How does a small protein grip a surface that mixes greasy patches with charges? The site on the bacterial XisI protein poses this problem: a helix displays aromatic rings and small alanines alongside acidic and other polar side chains, with more glutamates in a nearby loop. The binder is an 83-residue minibinder. Every structure and every effect on binding described here is computed, not measured.

Target sequence: MEEVSRLRNIIEKVLREHAEFYRAANAQHSDENMVEVVFDREGDHYVLFNIAWEGYQRTHYTVVHLDIIGGKIWIQKDSTEEGVATDLEKYGVPKDKIVLAFKSPALRKYTEYAAA

Starting binder: GLEPYVSQLDIITRSPKLKEEIRSAVRSALKKAETEEELIEALKEILRGVSLDSVIAVRIGNDIIVVAKKGDKVTAKTYRLSQ

Computed backbone of the complex, before any changes:
């Protein structure tokens, strides 16, 4: 199996598990809350987002956004409490294949993850 | 306790102040509970003590425990993640 193909499968599994979690939490809340995943395997963009109505206000925000760039997983956004990087590591993604892209490049060198 | 095994936690309520109060109580319950059954009962008690509709969701391993208060009713449900 190609290494990039393995990363794609891991990403999709992790994001689907997070989606199941938020859907379970929302099942007890309101009928207008939706949790969606969008996977673009051709461009390697993987997004988990939340859509809801709060009265007359439409809420739409990205919970997690992952890209594969140069054979590494770039975490562009991560609003999870426990952090999505640790989930990726649990499925065997090594730290040097993970970029905390939500951190400025200058600050990435102080992490155990890849700078780029 | 169960706290080291928690991989996801969320608290849904309309008041940010109440959310922080519930989070603190949930973290304490996670430290004390030795089983998921004990945790569920502790989470129910937490929500019986709040005035607003609220939801606590906790993931431990492949179990997602959801405890909710709607009006005067407090319910709990456990979901299993898909394999």
């Amino acid at each position: 199996m190609e290494e990039v193909s393995r990363l794609r499968n891991i990403i999709e599994k992790v994001l689907r598990e997070h989606a199941e979690f938020y859907r379970a939490a929302n099942a007890q809340h309101s009928d207008e809350n939706m949790v969606e995943v969008v996977f673009d395997r051709e461009g390697d963009h993987y997004v988990l987002f939340n859509i809801a109505w709060e009265g007359y206000q439409r809420t739409h925000y990205t919970v997690v956004h992952l890209d594969i760039i140069g054979g590494k997983i770039w975490i562009q956004k991560d609003s999870t409490e426990e952090g999505v990087a640790t989930d990726l590591e649990k499925y065997g993604v090594p730290k040097d294949k993970i970029v905390l892209a939500f951190k400025s490049p200058a600050l990435r060198k102080y992490t155990e993850y890849a700078a780029a | 306790g169960l706290e080291p095994y928690v991989s996801q936690l969320d608290i849904i309520t309309r008041s940010p102040k109440l959310k922080e109060e519930i989070r603190s109580a949930v973290r304490s319950a996670l430290k004390k509970a030795e089983t998921e059954e004990e945790l569920i009962e502790a989470l129910k008690e937490i929500l019986r003590g709040v005035s607003l509709d609220s939801v606590i969701a906790v993931r431990i391993g492949n179990d997602i425990i959801v405890v909710a208060k709607k009006g005067d009713k407090v319910t709990a449900k456990t979901y299993r993640l898909s394999q």

In the starting model, the binder's strands lie against the target helix from E17 to Q28, while binder R27 forms salt bridges with target E81 and E82. Each variant is made from, and compared with, the best design so far, called the current lead. At first this is the starting binder.

Binder Q8, on strand 1, hydrogen-bonds to target H18 and rests against H18 and F21. How does Q8E change binding to the target?

Prediction: It erodes binding severely, and no reliable bound arrangement emerges. Glutamate keeps glutamine's shape but adds a negative charge, probably unwelcome beside an aromatic ring on an acidic surface. Q8 stays.

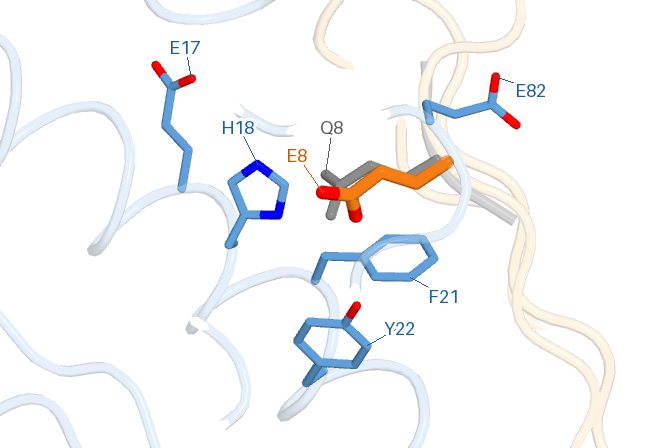
Q8E laid onto the earlier design's pose near target H18 and F21, with the old side chain gray, the new one orange and target residues blue. Dashes in these pictures mark polar contacts in a single prediction; the text counts only contacts that most of the models share.

Binder L81, in the loop after strand 4, lies against target E17 and E20. Would you keep the L81A variant or drop it?

Prediction: Drop it; binding suffers greatly. The model cannot place this variant with confidence. Even glutamates have nonpolar stems to pack against, and alanine is probably too short to cover them.

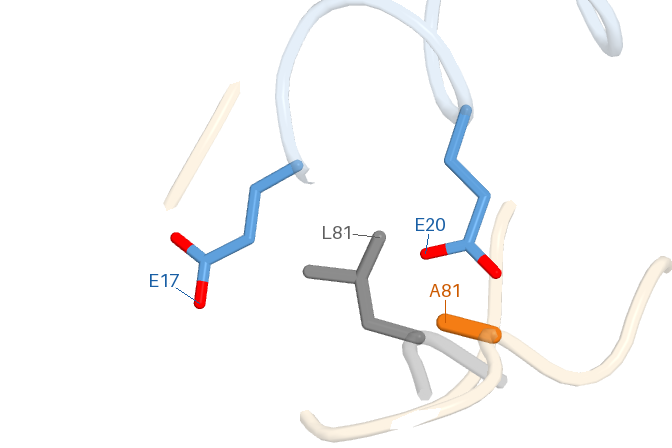
L81A beside target E17 and E20.

Binder A57, on strand 2, touches target F21 and A25. Is the A57V variant a gain or a loss for binding, in your view?

Prediction: Seemingly a large loss, with no trustworthy pose to inspect. Valine's two extra methyl groups may not fit where the strand meets the target helix. A57 stays.

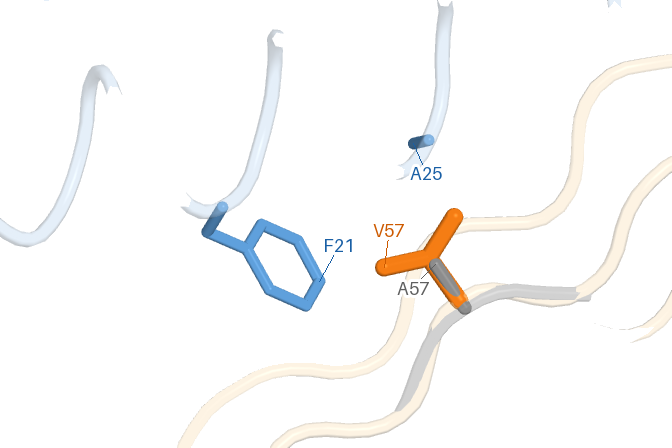
A57V laid onto the earlier design's pose, with target F21 and A25.

The replacement L81E puts an acid in place of the binder leucine that contacts target E17 and E20. What does it do to affinity?

Prediction: It lowers it sharply, and the binder's placement becomes uncertain. Repulsion from the two target glutamates is a likely cause, on top of the loss of nonpolar surface. The current lead keeps its leucine.

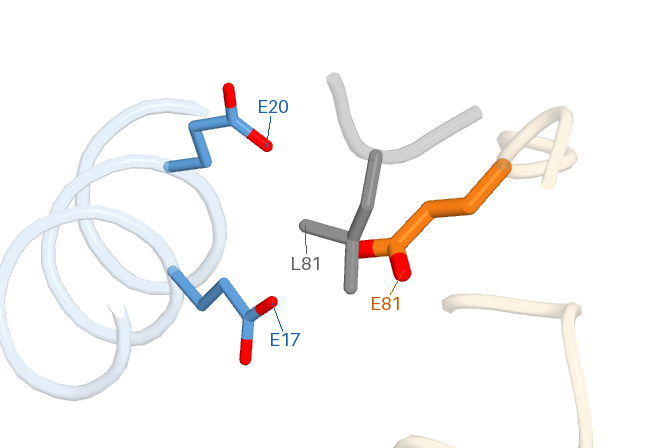
L81E beside target E17 and E20.

What happens to affinity when L81I, which swaps the leucine lying on target E17 and E20 for its isomer, is introduced into the binder?

Prediction: Affinity falls, though less than with alanine or glutamate. Isoleucine still touches both target residues, so the contacts alone do not explain the drop. Branching closer to the backbone may give a poorer fit, and the replacement is not kept.

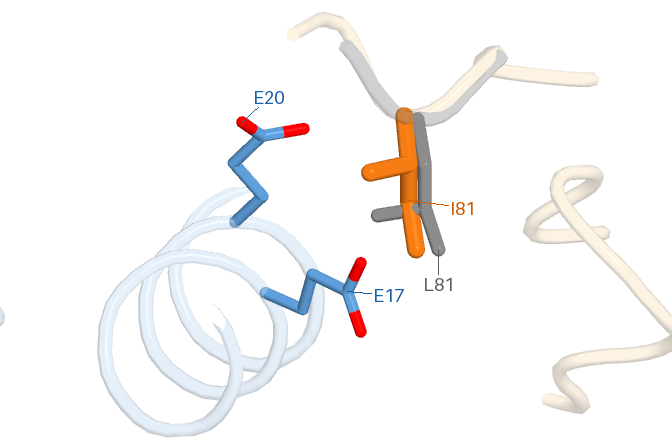
L81I with target E17 and E20.

A57L puts a longer side chain where the binder's alanine meets target F21 and A25. Does it make the binder bind better?

Prediction: No, it binds far worse, and no convincing complex forms in the model. Valine and leucine both fail here despite being nonpolar, which suggests that space is the limit. The current lead is unchanged.

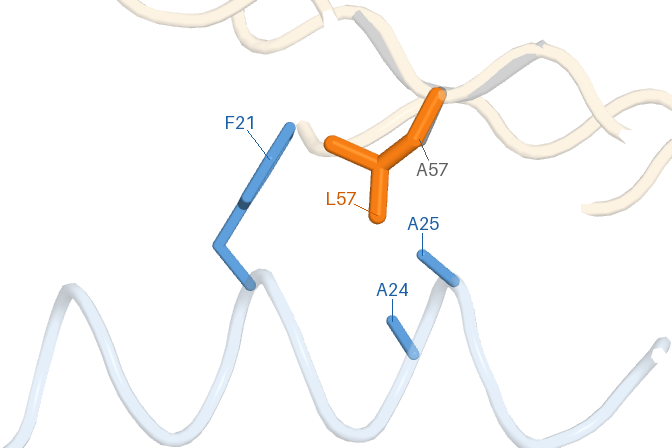
A57L laid onto the earlier design's pose, with target F21, A24 and A25.

Binder D10, on strand 1, leans on target F21, while binder L43, in helix 2, has no lasting contact with the target. How does D10E + L43M change binding?

Prediction: It boosts binding, and this variant becomes the current lead. Binder E10 reaches target Y22 as well as F21, and binder V55 gains contact with target H29. M43 makes no regular contact either. Glutamate's extra methylene plausibly helps it cover the rings, but the replacements arrive together, so neither can take the credit alone.

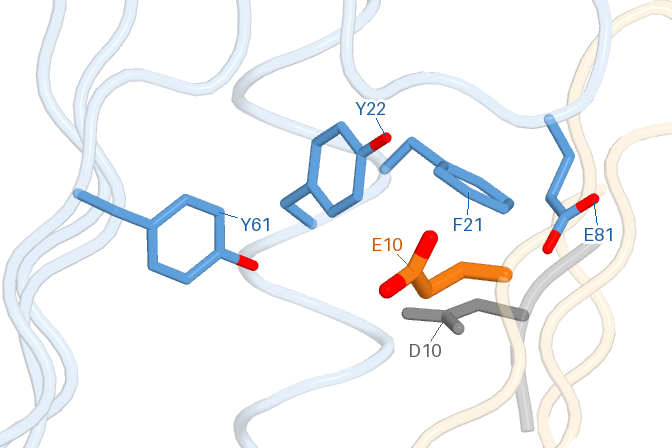
D10E with target F21, Y22, Y61 and E81.

Binder S7, on strand 1, only grazes target E82, D87 and K90. Would you keep the S7K variant or drop it?

Prediction: Drop it; binding suffers. Although two acids are nearby, the new lysine ends up close to target K90. Repulsion between these positive charges probably accounts for the loss: the nearest neighbor can matter more than a patch's net charge.

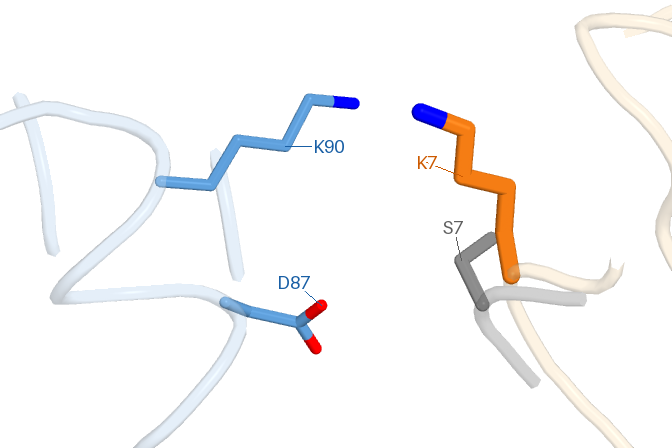
S7K near target D87 and K90.

Q8M replaces the binder glutamine that hydrogen-bonds to target H18 and touches H18 and F21. Would you call this variant a gain or a loss for binding?

Prediction: Seemingly a gain, and it becomes the current lead. Methionine gives up the hydrogen bond but lies against target E17, H18 and F21. Elsewhere, binder E10 now sits near the like charge of target E81. A flexible nonpolar chain costs less to strip of water than an amide, which, with the wider packing, may outweigh the lost bond.

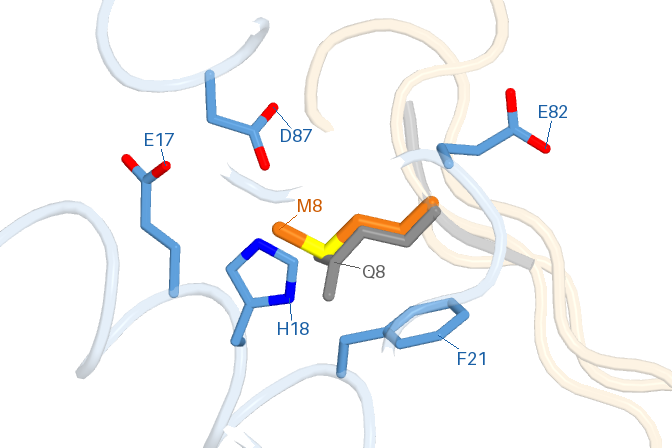
Q8M with target E17, H18, F21, E82 and D87.

Binder M8 now covers target E17, H18 and F21, whereas binder R14, in a loop, has no consistent partner on the target. What does M8E + R14K do to affinity?

Prediction: It lowers it steeply, leaving no dependable pose. The effect of R14K cannot be separated out, but glutamate at position 8 is the likelier culprit, since Q8E alone fares just as badly. Neither replacement is carried forward.

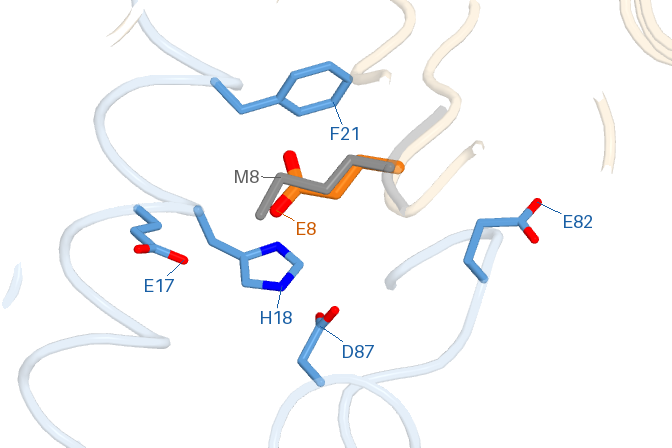
M8E laid onto the earlier design's pose, near target E17, H18 and F21.

Binder L9, on strand 1, rests on target E81. What happens to affinity when L9I is introduced?

Prediction: Affinity falls a long way, so L9 stays. Isoleucine touches both target E81 and E82, and these contacts do not account for the loss. The altered branching might disturb the local packing of the binder's strand, though that is conjecture.

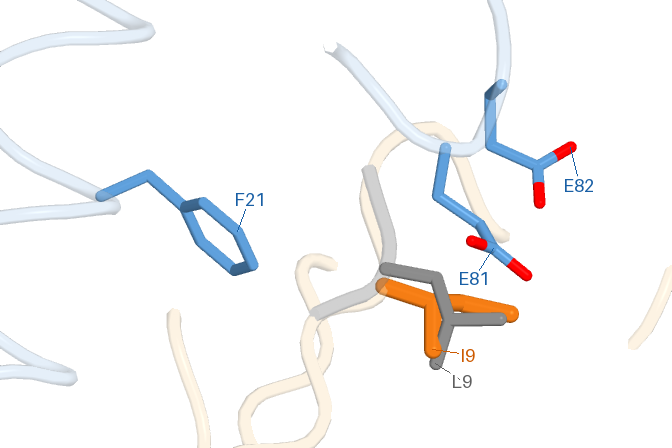
L9I with target F21, E81 and E82.

L81F brings an aromatic ring to the binder position where leucine meets target E17 and E20. Does it improve binding?

Prediction: No, the variant binds much worse, and its position on the target is unresolved. The ring may be too bulky or rigid. With smaller, charged, differently branched and aromatic replacements all losing, this spot seems to need leucine's particular shape, which the current lead retains.

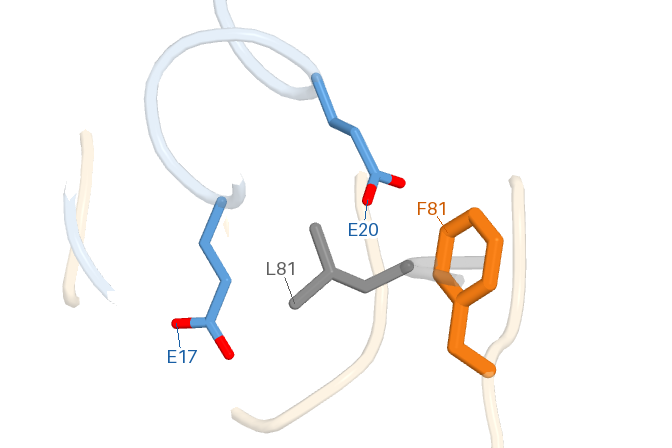
L81F laid onto the earlier design's pose, with target E17 and E20.

Binder I64, on strand 3, presses against target F21. How does I64Q change binding?

Prediction: It erodes binding heavily, and the model finds no secure docking arrangement. A polar amide is probably a poor substitute for hydrocarbon beside the phenyl ring, and glutamine also favors strands less than isoleucine does. I64 stays.

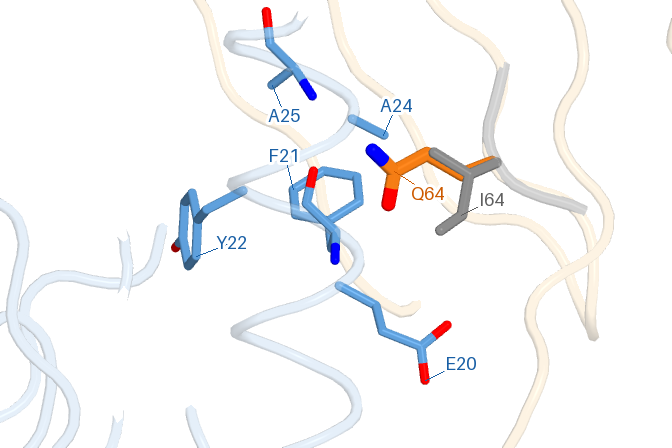
I64Q laid onto the earlier design's pose, with target E20, F21, Y22, A24 and A25.

Binder E10 lies on target F21 and Y22, with its charge close to target E81. Would you keep the E10L variant or drop it?

Prediction: Keep it; binding improves, making this the current lead. Leucine holds on to both rings, and the likely benefit is a nonpolar partner for them that no longer repels target E81. The gain comes even though binder I12 loses contact with target A25 and binder D53 comes near the like charge of target E54.

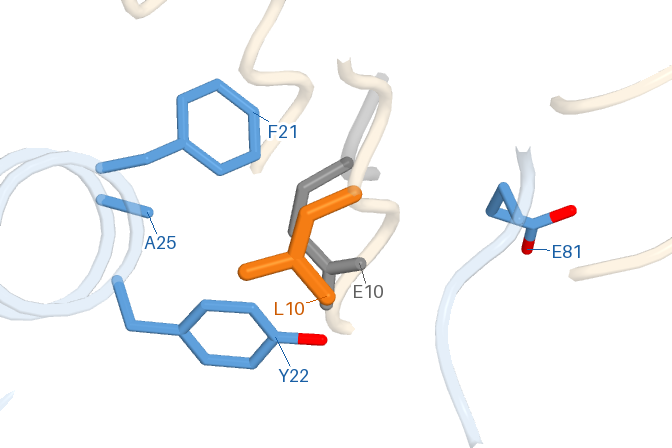
E10L with target F21, Y22, A25 and E81.

Binder R80, on strand 4, makes only glancing contact with target E20. Is the R80M variant a gain or a loss for binding?

Prediction: Seemingly neither; a wash. Methionine also just brushes target E20, and binder Q83 picks up a contact with target R16 to no evident benefit. Position 80 appears too peripheral for this change to matter, and the current lead stands.

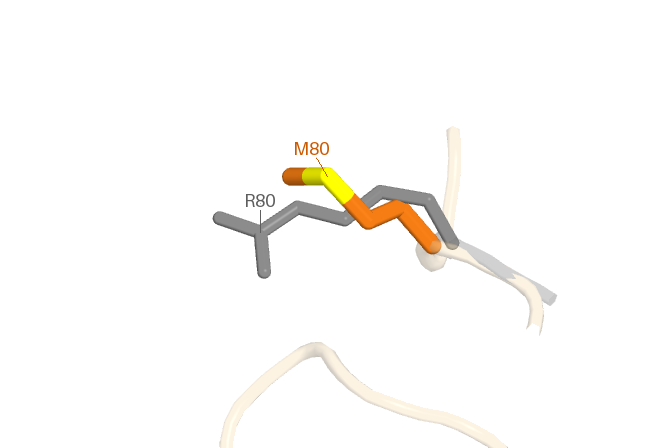
R80M, with no target residue close enough to be drawn.

Binder K77, also on strand 4, sits against target Q28. What does K77M do to affinity?

Prediction: It leaves it about unchanged. Methionine hardly reaches target Q28, while binder V6 gains contact with target E82 and binder I12 with target A25 and H29. These shifts may offset each other or simply count for little. The current lead keeps K77.

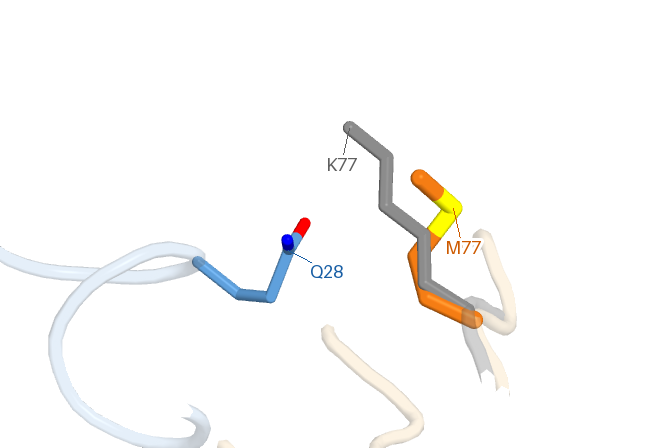
K77M beside target Q28.

Binder R59, on strand 2, forms a salt bridge with target E17 and lies against F21. Binder Q83, in the terminal loop, skims target K13, E17 and E20. What happens to affinity when R59K + Q83M is introduced?

Prediction: Affinity falls sharply, and the variant is dropped. Binder K59 still touches target F21 but lacks the salt bridge, and M83 finds no stable contact. Binder L81 also loses target E17, and binder S82 loses its hydrogen bonds to target E20. Lysine may lack the reach and geometry of arginine's guanidinium group, or M83 may unsettle the loop; the paired replacements leave the blame open.

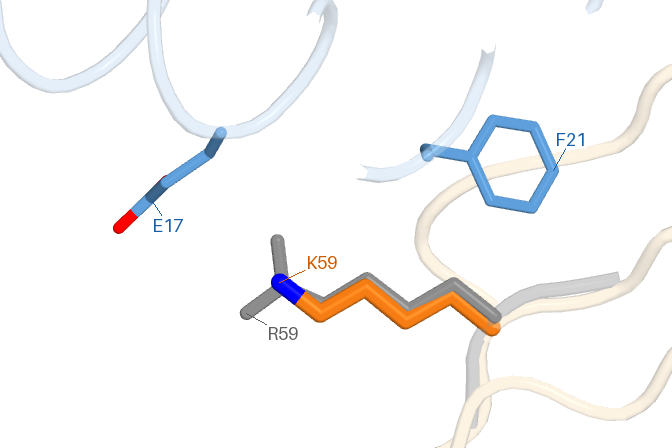
R59K with target E17 and F21.

The best design overall is the one produced by E10L. It differs from the start by Q8M + D10L + L43M, is predicted to bind far better, and has a confidently modelled interface.

Final binder: GLEPYVSMLLIITRSPKLKEEIRSAVRSALKKAETEEELIEAMKEILRGVSLDSVIAVRIGNDIIVVAKKGDKVTAKTYRLSQ

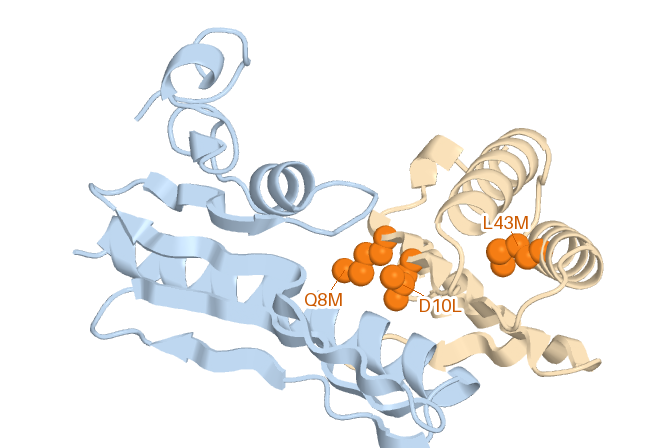
The whole final complex, with the target pale blue, the binder pale orange and the side chains that differ from the start as orange spheres.

The predictions favor a close-fitting, largely nonpolar surround for target F21. Binder position 8 does best with methionine, which spans target E17, H18 and F21, and position 10 with leucine, which covers target F21 and Y22. Binder position 64 prefers isoleucine to polar glutamine, and position 57, facing target F21 and A25, appears to need something as small as alanine. Binder V55, V66, A68 and Y79 extend the modelled interface along the helix, though none is tested by replacement.

Around this center, the predictions favor specific shapes and matched charges. Leucine is preferred at binder positions 9 and 81, even over isoleucine. The salt bridge from binder R59 to target E17 and the hydrogen bonds from binder S82 to target E20 look worth preserving, although the evidence comes from a double replacement. Binder R23 and R27 pair with target E81 and E82 in the model, while binder positions 77 and 80 accept methionine with little predicted effect.

For predicted affinity, the things to avoid in the binder are acids at positions 8, 10 and 81, extra bulk at 57, a polar side chain at 64, and a positive charge at 7, where it meets target K90.